A lysine on one strand of the cadherin domain of human Cadherin-11 meets the starting antibody in several ways at once, through a salt bridge, a hydrogen bond and close packing. Around it lies a face of strands bordered by loops rich in acidic residues.

Target sequence: PQSVYQMSVSEAAVPGEEVGRVKAKDPDIGENGLVTYNIVDGDGMESFEITTDYETQEGVIKLKKPVDFETKRAYSLKVEAANVHIDPKFISNGPFKDTVTVKISVEDADEPPMF

Starting antibody Fv: VH: QVQLQQSGADLVRPGASVKLSCTASGFTITNYPMHWVKQRPEQGLEWIGRIERRTNAAKYAPKFQDKATLTADTSSNTAYLQLSSLTSEDTAVYYCGREDRPISWGQGTTLTVSS VL: DIVMTQSQKLMSTSVGDRVSITCKASQIEDPFIAWYQQKPGQSPKPLIYLDTKRATGVPDRFTGSGSGTDFTLTINNVQSDDLADYFCLQLYELPDTFGAGTKLELK

Modelled complex:
């Protein structure tokens, strides 16, 4: 069974803002390979993007388009982690992939009026 | 103290219209999405619709699109559910609810449609 | 419309037991689920929202879990005050839809 991450984002958040992070569970990746992360499915593909932090080996989910609580309260993403480069010692294991679901709730925001 | 006080039980004839009220105390009603649901013992809970806080527009379940009209009045801090062309199928308990993370419901109004 | 199925209509239990009430979503995976408690003559009271988060004032013996299409409300150390109807609600796709409910009773 797949692990599921839950995250939240404010409807006041701007594009580019970090929403949360995911990390692949495969211990074989850590010493001799790089992991990359991609959003491969879900109704949030147009609203969120993911980048890889190579120092921490994490997938960093960011807001791509503004979100609106009244329009859509929640999004689902399928995120794939895959080896980019395989140390020859582990080549018999083949390319390694893992998938996780990320559920993102939109938080209602109320900002004071401004002139 | 956050409270929703709904109007008292009502007995009406088929073919008539009725307007049920839901008065908020402890918060401003237009700052939260306000939901209405219908409960009958054999049919369970059915979502009628909600009034969105920012646009003050109502969204309806398709089943209730031609039956229900949702409005809110800021000056009296009251939400309203109007039901038209009443039939025995409209006999039910009706709840209003404030959405603030979970939806929290008022005490309910019993409507009886009888000839 | 998303159908929320609570296959257990009635469950008998004893004080001190652990009870699991299930809810299954049609058509979609990973909706956000809320759970409500309703006693006779009362409005529904929120217990759990966003699948796992307890509403204010809800004891920690109530827990929500699940993923995909299958969700569970678990009541540990059942007390007599827990005897009520329990409903799941999906808050992911309009129209919002409720399960038909599960009644929890003694023995």
């Amino acid at each position: 069974p797949q692990s599921v991450y839950q995250m939240s984002v404010s409807e006041a958040a701007v594009p580019g803002e970090e929403v949360g992070r995911v990390k692949a569970k495969d211990p074989d990746i850590g010493e001799n390979g790089l992991v990359t992360y991609n959003i491969v499915d879900g109704d949030g593909m147009e609203s969120f993007e993911i980048t890889t932090d190579y120092e921490t080996q994490e997938g960093v989910i960011k807001l791509k388009k503004p979100v609106d609580f009244e329009t859509k309260r929640a999004y689902s993403l399928k995120v794939e982690a895959a080896n980019v480069h395989i140390d020859p010692k582990f080549i018999s294991n083949g390319p390694f992939k893992d998938t996780v679901t990320v559920k993102i709730s939109v938080e209602d925001a109320d900002e004071p009026p401004m002139f | 103290q956050v409270q929703l006080q709904q109007s008292g039980a009502d007995l009406v004839r088929p073919g008539a219209s009725v307007k049920l009220s839901c008065t908020a105390s402890g918060f401003t009603i237009t700052n939260y999405p306000m939901h209405w649901v219908k409960q009958r013992p054999e049919q369970g809970l059915e979502w009628i619709g909600r009034i969105e806080r920012r646009t003050n527009a109502a969204k309806y379940a398709p089943k209730f699109q031609d039956k229900a009209t949702l409005t809110a009045d800021t000056s009296s801090n009251t939400a309203y559910l109007q039901l038209s062309s009443l039939t025995s199928e409209d006999t039910a308990v009706y709840y209003c609810g404030r959405e603030d993370r979970p939806i929290s419901w008022g005490q309910g109004t019993t409507l009886t449609v009888s000839s | 419309d998303i159908v929320m199925t609570q296959s257990q209509k009635l469950m008998s239990t004893s004080v001190g037991d652990r009870v699991s009430i299930t809810c299954k979503a049609s058509q979609i995976e990973d909706p956000f689920i809320a759970w409500y408690q309703q006693k006779p003559g009362q409005s529904p009271k929120p217990l759990i929202y966003l699948d796992t988060k307890r509403a204010t004032g809800v004891p920690d013996r109530f827990t929500g879990s699940g993923s995909g299409t299958d969700f569970t409300l678990t009541i540990n150390n059942v007390q007599s005050d827990d005897l009520a109807d329990y409903f799941c609600l999906q808050l992911y796709e309009l129209p919002d839809t409720f399960g038909a409910g599960t009644k929890l009773e003694l023995k």

Numbering is sequential along each chain, rather than by an antibody scheme. Binder residues are labelled heavy or light, and unlabelled residues, such as this lysine, Lys103, belong to the target. All effects described here are computed, with each outcome judged from a predicted structure and nothing measured by experiment.

## Light Pro31

The first mutant changes light Pro31 to Asp in CDR-L1, where the proline backbone hydrogen-bonds to Lys103. The edit is predicted to be damaging. No reliable binding pose emerges, so the cause is uncertain, and the starting sequence remains the working design.

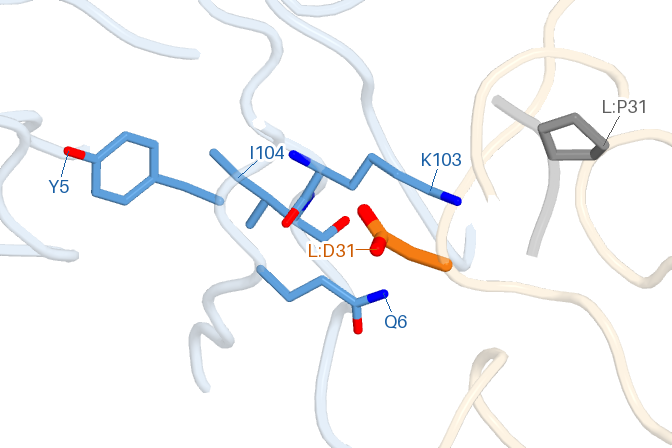
Light Pro31 to Asp, overlaid on the earlier pose near Gln6 and Lys103, with the old side chain gray, the new one orange and target residues blue. In every panel, a dashed line is a polar contact in that particular model; some don't hold up in repeat predictions, and the text doesn't count them.

## Heavy Pro33

Heavy Pro33 to Gly removes a CDR-H1 ring that grazes Phe69, Glu70, Arg73 and Asp108. The change is predicted to be tolerated but is not kept. Glycine makes no stable contact, and new salt bridges elsewhere may offset hydrogen bonds lost by heavy Arg53.

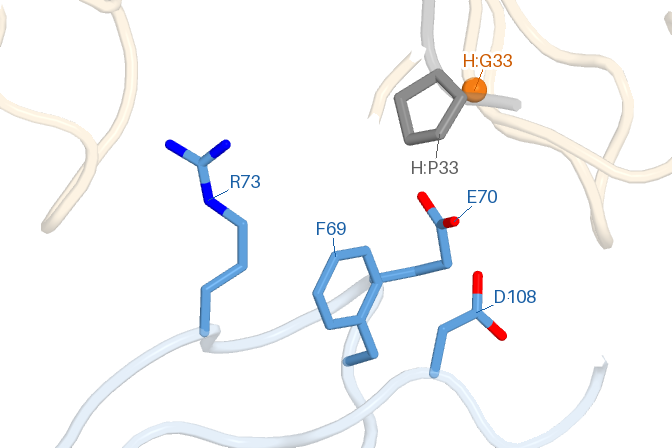
Heavy Pro33 to Gly beside Phe69, Glu70, Arg73 and Asp108.

## Heavy Glu52 and light Tyr92

Heavy Glu52 to Asp shortens an acid lying against the like-charged Glu70, while light Tyr92 to His replaces a ring that hydrogen-bonds to Asp43 and rests on Ala74. Predicted to be strongly advantageous, the pair enters the working design.

Both residues keep their partners, and histidine adds packing with Tyr75 and Ser76. Heavy Lys59 and light Asp30 gain hydrogen bonds to Glu70 and Ser76, respectively. Smaller side chains may permit a closer fit, although neither edit can be credited alone.

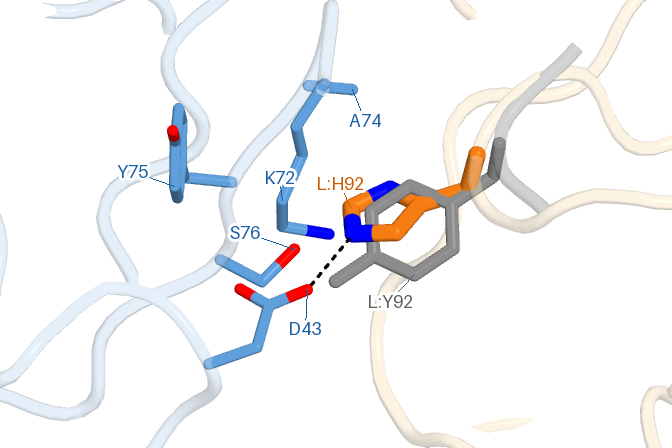
Light Tyr92 to His near Asp43, Ala74, Tyr75 and Ser76.

## Heavy Lys59, light Asp51 and light Asp96

This mutant combines heavy Lys59 to Glu, light Asp51 to Glu and light Asp96 to Asn. The lysine hydrogen-bonds to the Glu70 backbone, light Asp51 engages Gln6 and Lys103, and light Asp96 brushes Arg73. The set is predicted to be strongly damaging. It yields no dependable pose, though placing another acid near Glu70 could contribute.

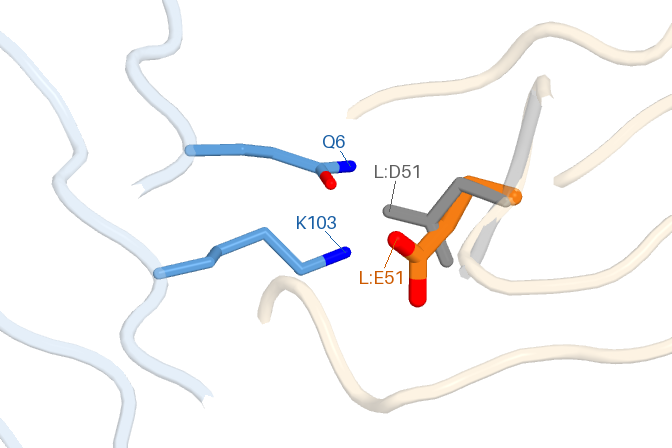
Light Asp51 to Glu, overlaid on the earlier pose beside Gln6 and Lys103.

## Light Thr52

Light Thr52 to Asn alters a CDR-L2 residue with no consistent target contact. The edit is predicted to be advantageous and is carried forward. Asparagine just reaches Gln6, and heavy Arg53 regains packing against Asp108. The amide may suit its polar neighbour, but so faint a contact explains little.

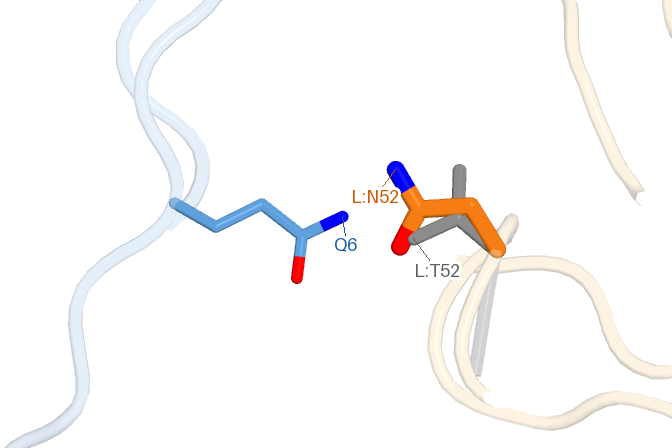
Light Thr52 to Asn beside Gln6.

## Light Asn52

Light Asn52 to Gly removes the side chain that now grazes Gln6. This is predicted to be damaging, so asparagine stays. The contact disappears, as does packing between heavy Pro33 and Phe69. Since threonine also misses Gln6, reach may matter here, and glycine may additionally loosen the loop.

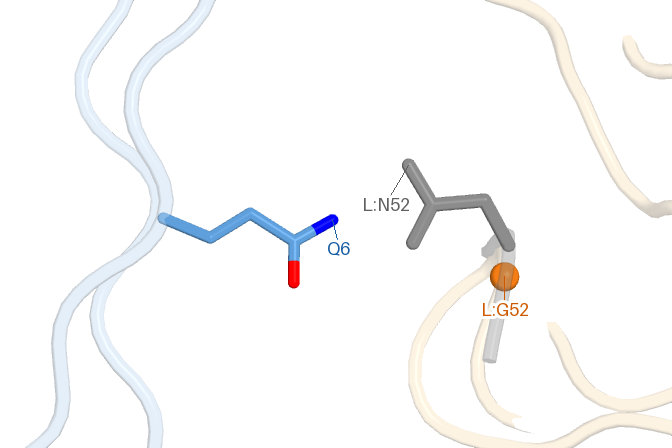
Light Asn52 to Gly beside Gln6.

## Heavy Arg54, heavy Arg101 and light Phe32

Heavy Arg54 to Thr and heavy Arg101 to Gln accompany light Phe32 to Tyr. The first arginine skims Glu70, the second pairs with Glu107, and the phenylalanine lies across Gln6, Ala74, Lys103, Ile104 and Ser105. Together they are predicted to be strongly damaging. Both heavy positions lose contact, while tyrosine trades Ile104 packing for a hydrogen bond to the Lys103 backbone. The missing salt bridge plausibly contributes.

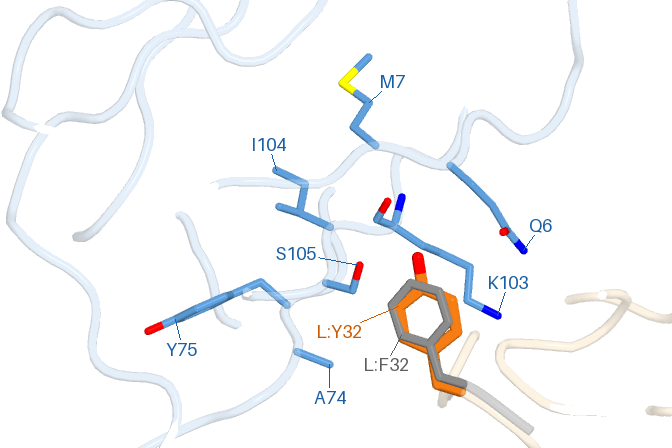
Light Phe32 to Tyr among Gln6, Ala74, Lys103, Ile104 and Ser105.

## Light Asp51

Alone, light Asp51 to Glu lengthens the acid paired with Lys103. The edit is predicted to be strongly damaging. The salt bridge survives and contacts with Arg73 appear elsewhere, but light Phe32 leaves Gln6. Charge is apparently insufficient: accommodating the extra methylene may displace neighbouring packing.

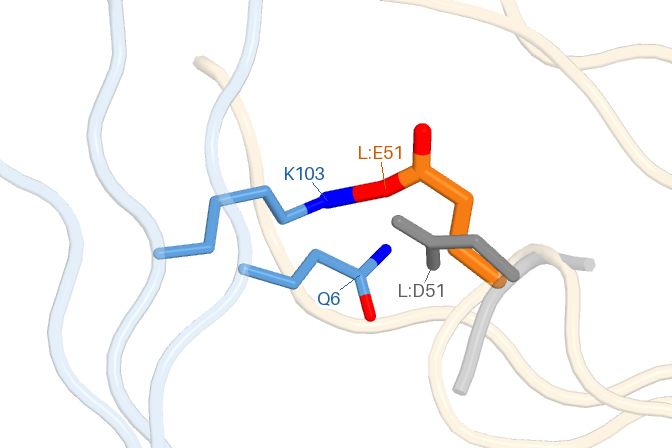
Light Asp51 to Glu beside Gln6 and Lys103.

## Light Phe32

Light Phe32 to Tyr, now alone, adds a hydroxyl to the ring covering the patch around Ala74 and Ile104. The predicted effect is damaging. Again the ring gains a hydrogen bond to the Lys103 backbone and loses Ile104, suggesting that nonpolar fit is worth more here than an added polar bond.

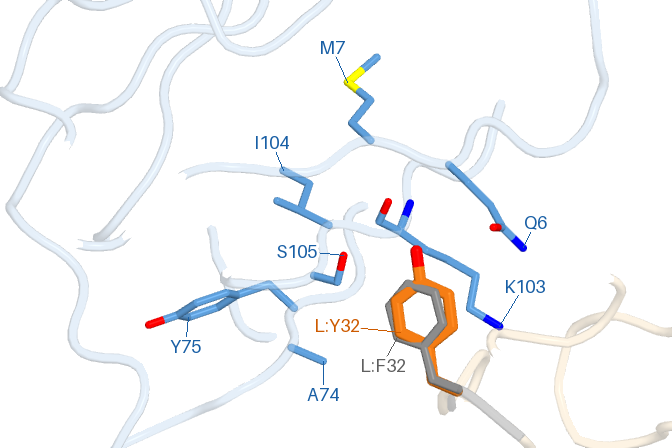
Light Phe32 to Tyr against Ala74, Lys103, Ile104 and Ser105.

## Heavy Asn31, Asp100 and Arg101

Heavy Asn31 to Asp and heavy Asp100 to Asn alter residues without lasting target contacts, while heavy Arg101 to Lys changes the partner of Glu107. This mutant is predicted to be advantageous and becomes the working design. Lysine preserves the salt bridge, the other two remain out of contact, and heavy Arg50 gains packing with Phe69. These contacts do not reveal which edit helps.

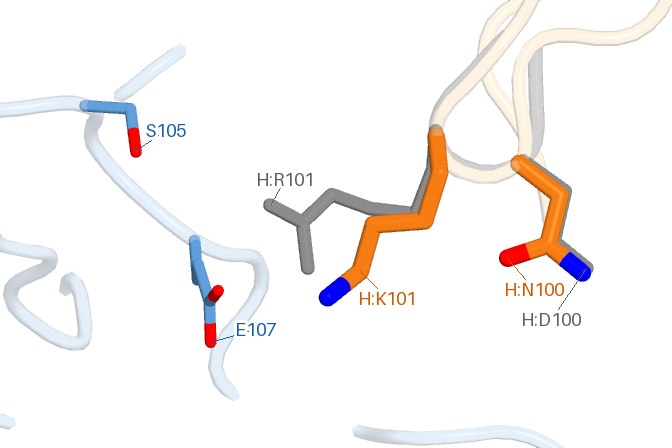
Heavy Arg101 to Lys and heavy Asp100 to Asn, with Ser105 and Glu107.

## Heavy Asp52, light Phe32 and light Asp51

Heavy Asp52 to Glu, light Phe32 to Tyr and light Asp51 to Glu enlarge residues that respectively meet Phe69 and Glu70, the Ile104 patch, and Lys103. The combination is predicted to be strongly damaging. No trustworthy pose results, but the outcome agrees with the separate penalties of both light edits.

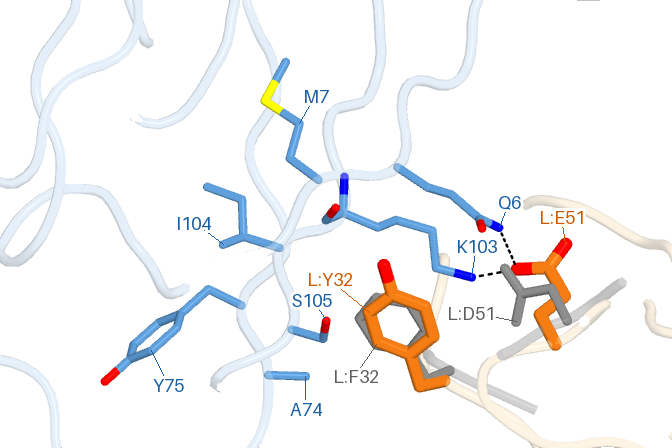
Light Phe32 to Tyr and light Asp51 to Glu around Gln6, Lys103 and Ile104.

## Light Asp51 revisited

Light Asp51 to Val replaces the acid facing Lys103 with a branched, nonpolar group. It is predicted to be strongly damaging, and the pose becomes uncertain. Valine cannot form the salt bridge. Taken with the glutamate mutant, this suggests that the position needs both negative charge and short reach.

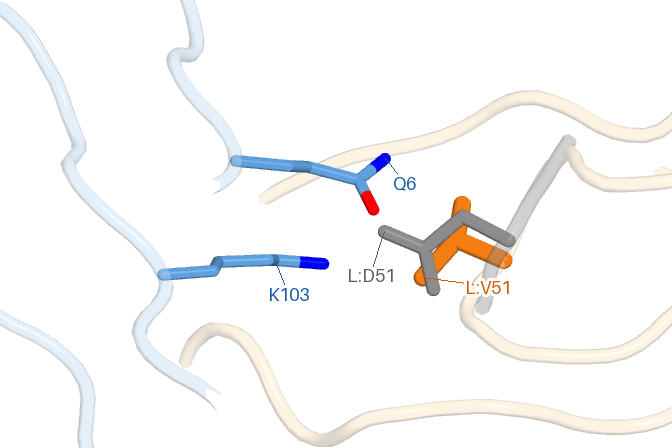
Light Asp51 to Val with Gln6 and Lys103.

## Light Pro31 revisited

Light Pro31 to Asp recurs in the current working design, where the proline backbone still bonds to Lys103. Here it is predicted to be strongly damaging. That bond persists, but the heavy chain loses packing against Phe69 and Asp108. Proline's rigidity may hold CDR-L1 in a shape that positions the whole Fv.

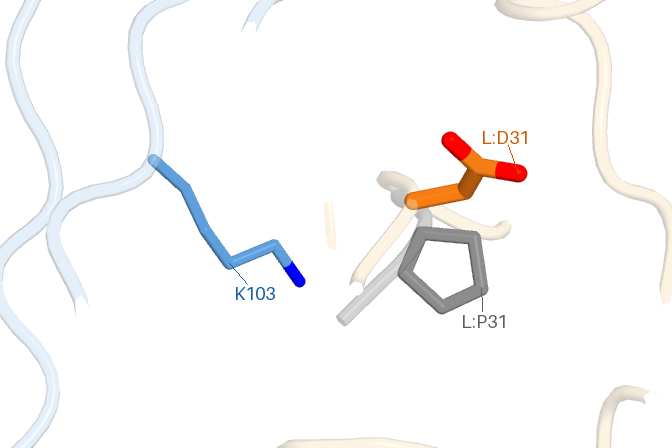
Light Pro31 to Asp beside Lys103.

## Heavy Tyr32, Arg50 and Asp52

The edits are heavy Tyr32 to Asn, heavy Arg50 to Lys and heavy Asp52 to Arg. The tyrosine has no regular partner, while the others touch Phe69 and sit near like charges, Arg73 and Glu70 respectively. The mutant is predicted to be damaging. The new arginine bridges Glu70 and Asp108 and the lysine bonds to the Glu70 backbone, but both leave Phe69, and heavy Arg53 loses Asp108. The new charge pairs may simply displace existing interactions.

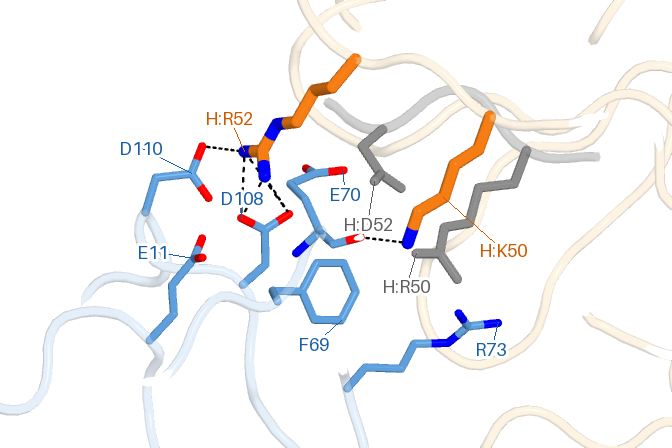
Heavy Asp52 to Arg and heavy Arg50 to Lys near Phe69, Glu70, Arg73 and Asp108.

## Heavy Asp31 and light His92

Heavy Asp31 to Asn and light His92 to Tyr restore two starting residues. The aspartate lacks a stable contact, whereas the histidine engages Asp43, Ala74 and Tyr75. Reverting both is predicted to be strongly damaging. Tyrosine loses Tyr75, and light Asp30 loses its bond to Ser76. This mirrors the earlier gain and points toward histidine, although neither comparison isolates it.

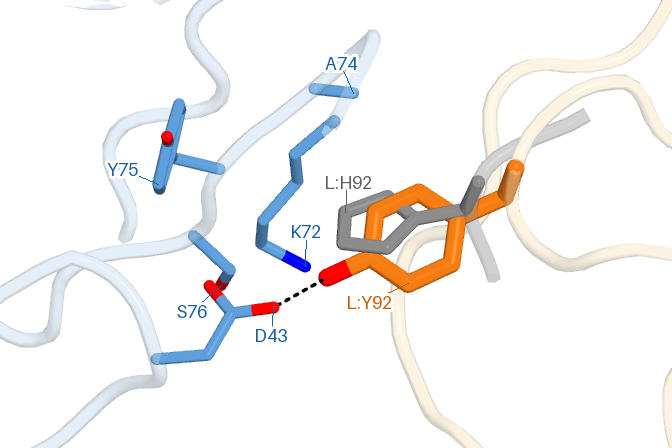
Light His92 to Tyr near Asp43, Ala74, Tyr75 and Ser76.

## Heavy Arg53 and light Phe32

Heavy Arg53 to Met removes the charge paired with Asp108 and Asp110, and light Phe32 to Trp enlarges the ring on the Ile104 patch. The predicted effect is strongly damaging. Methionine loses contact while tryptophan keeps the ring's partners, so the missing salt bridges are the likelier cause, though bulk may contribute.

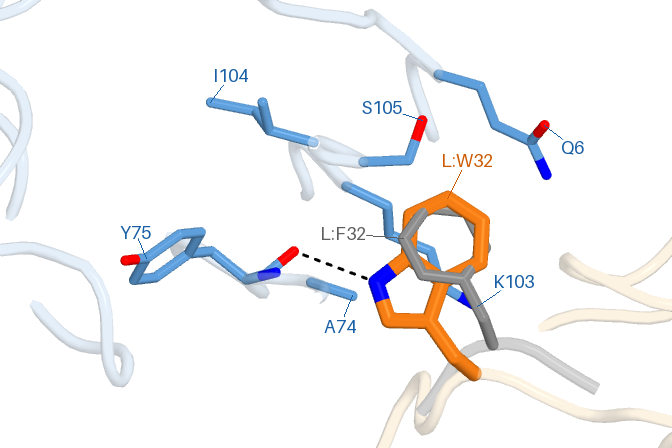
Light Phe32 to Trp among Gln6, Ala74, Lys103, Ile104 and Ser105.

## Heavy Arg53 and light Pro31

Heavy Arg53 to Lys alters the partner of Asp108 and Asp110, while light Pro31 to Gln replaces the proline bonded to Lys103. The pair is predicted to be strongly damaging. Without a credible pose, lysine's shorter reach cannot be separated from the loss of proline.

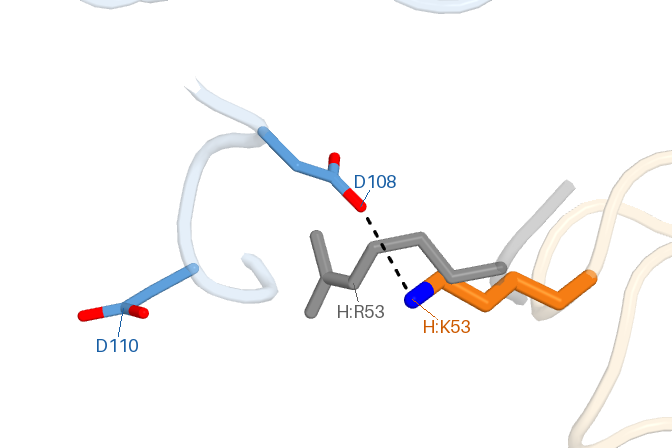
Heavy Arg53 to Lys with Asp108 and Asp110.

## Heavy Glu99

Heavy Glu99 to Met neutralises the CDR-H3 acid paired with Arg73. This edit is predicted to be strongly damaging. Methionine finds no lasting partner, and heavy Arg50 shifts from Phe69 to Glu70. Besides forming a salt bridge, the glutamate may ease repulsion between Arg73 and heavy Arg50.

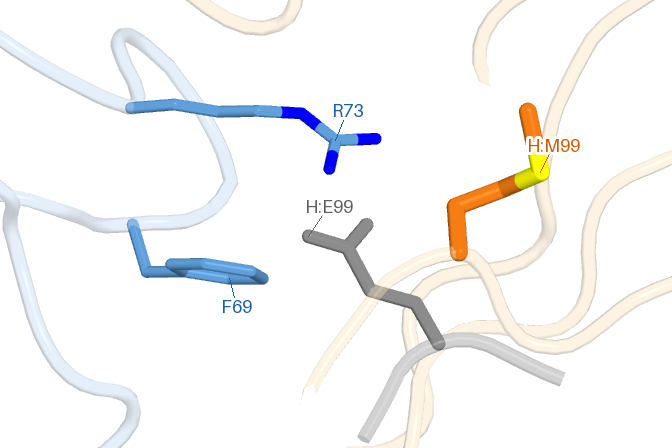
Heavy Glu99 to Met near Phe69 and Arg73.

## What the predictions favour

The best design carries heavy Asn31 to Asp, Glu52 to Asp, Asp100 to Asn and Arg101 to Lys, together with light Thr52 to Asn and Tyr92 to His. Relative to the start, this set is predicted to be strongly advantageous.

Final design: VH: QVQLQQSGADLVRPGASVKLSCTASGFTITDYPMHWVKQRPEQGLEWIGRIDRRTNAAKYAPKFQDKATLTADTSSNTAYLQLSSLTSEDTAVYYCGRENKPISWGQGTTLTVSS VL: DIVMTQSQKLMSTSVGDRVSITCKASQIEDPFIAWYQQKPGQSPKPLIYLDNKRATGVPDRFTGSGSGTDFTLTINNVQSDDLADYFCLQLHELPDTFGAGTKLELK

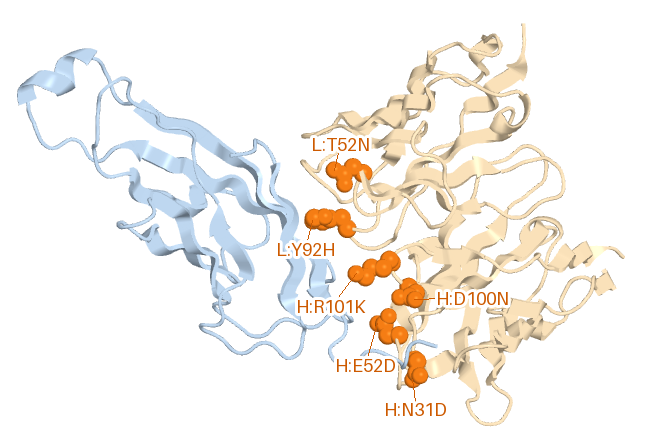
The final complex, with the target pale blue, the binder pale orange and side chains that differ from the start as orange spheres.

On the strands, the predictions favour a precise fit around Lys103: proline at light 31, phenylalanine at light 32 and a short acid at light 51. Asparagine is preferred at light 52 and, less certainly, histidine at light 92. Light Glu29 and light Asp30 pair with Lys78 but remain untested.

Toward the loops, they favour an acid at heavy 99 facing Arg73. Combined edits also suggest arginine at heavy 53 for Asp108 and Asp110, a positive charge at heavy 101 for Glu107, and a compact aspartate at heavy 52 against Phe69. The changes to avoid are those that lengthen or neutralise light Asp51, replace light Pro31, remove these salt bridges, or trade established packing for new polar contacts.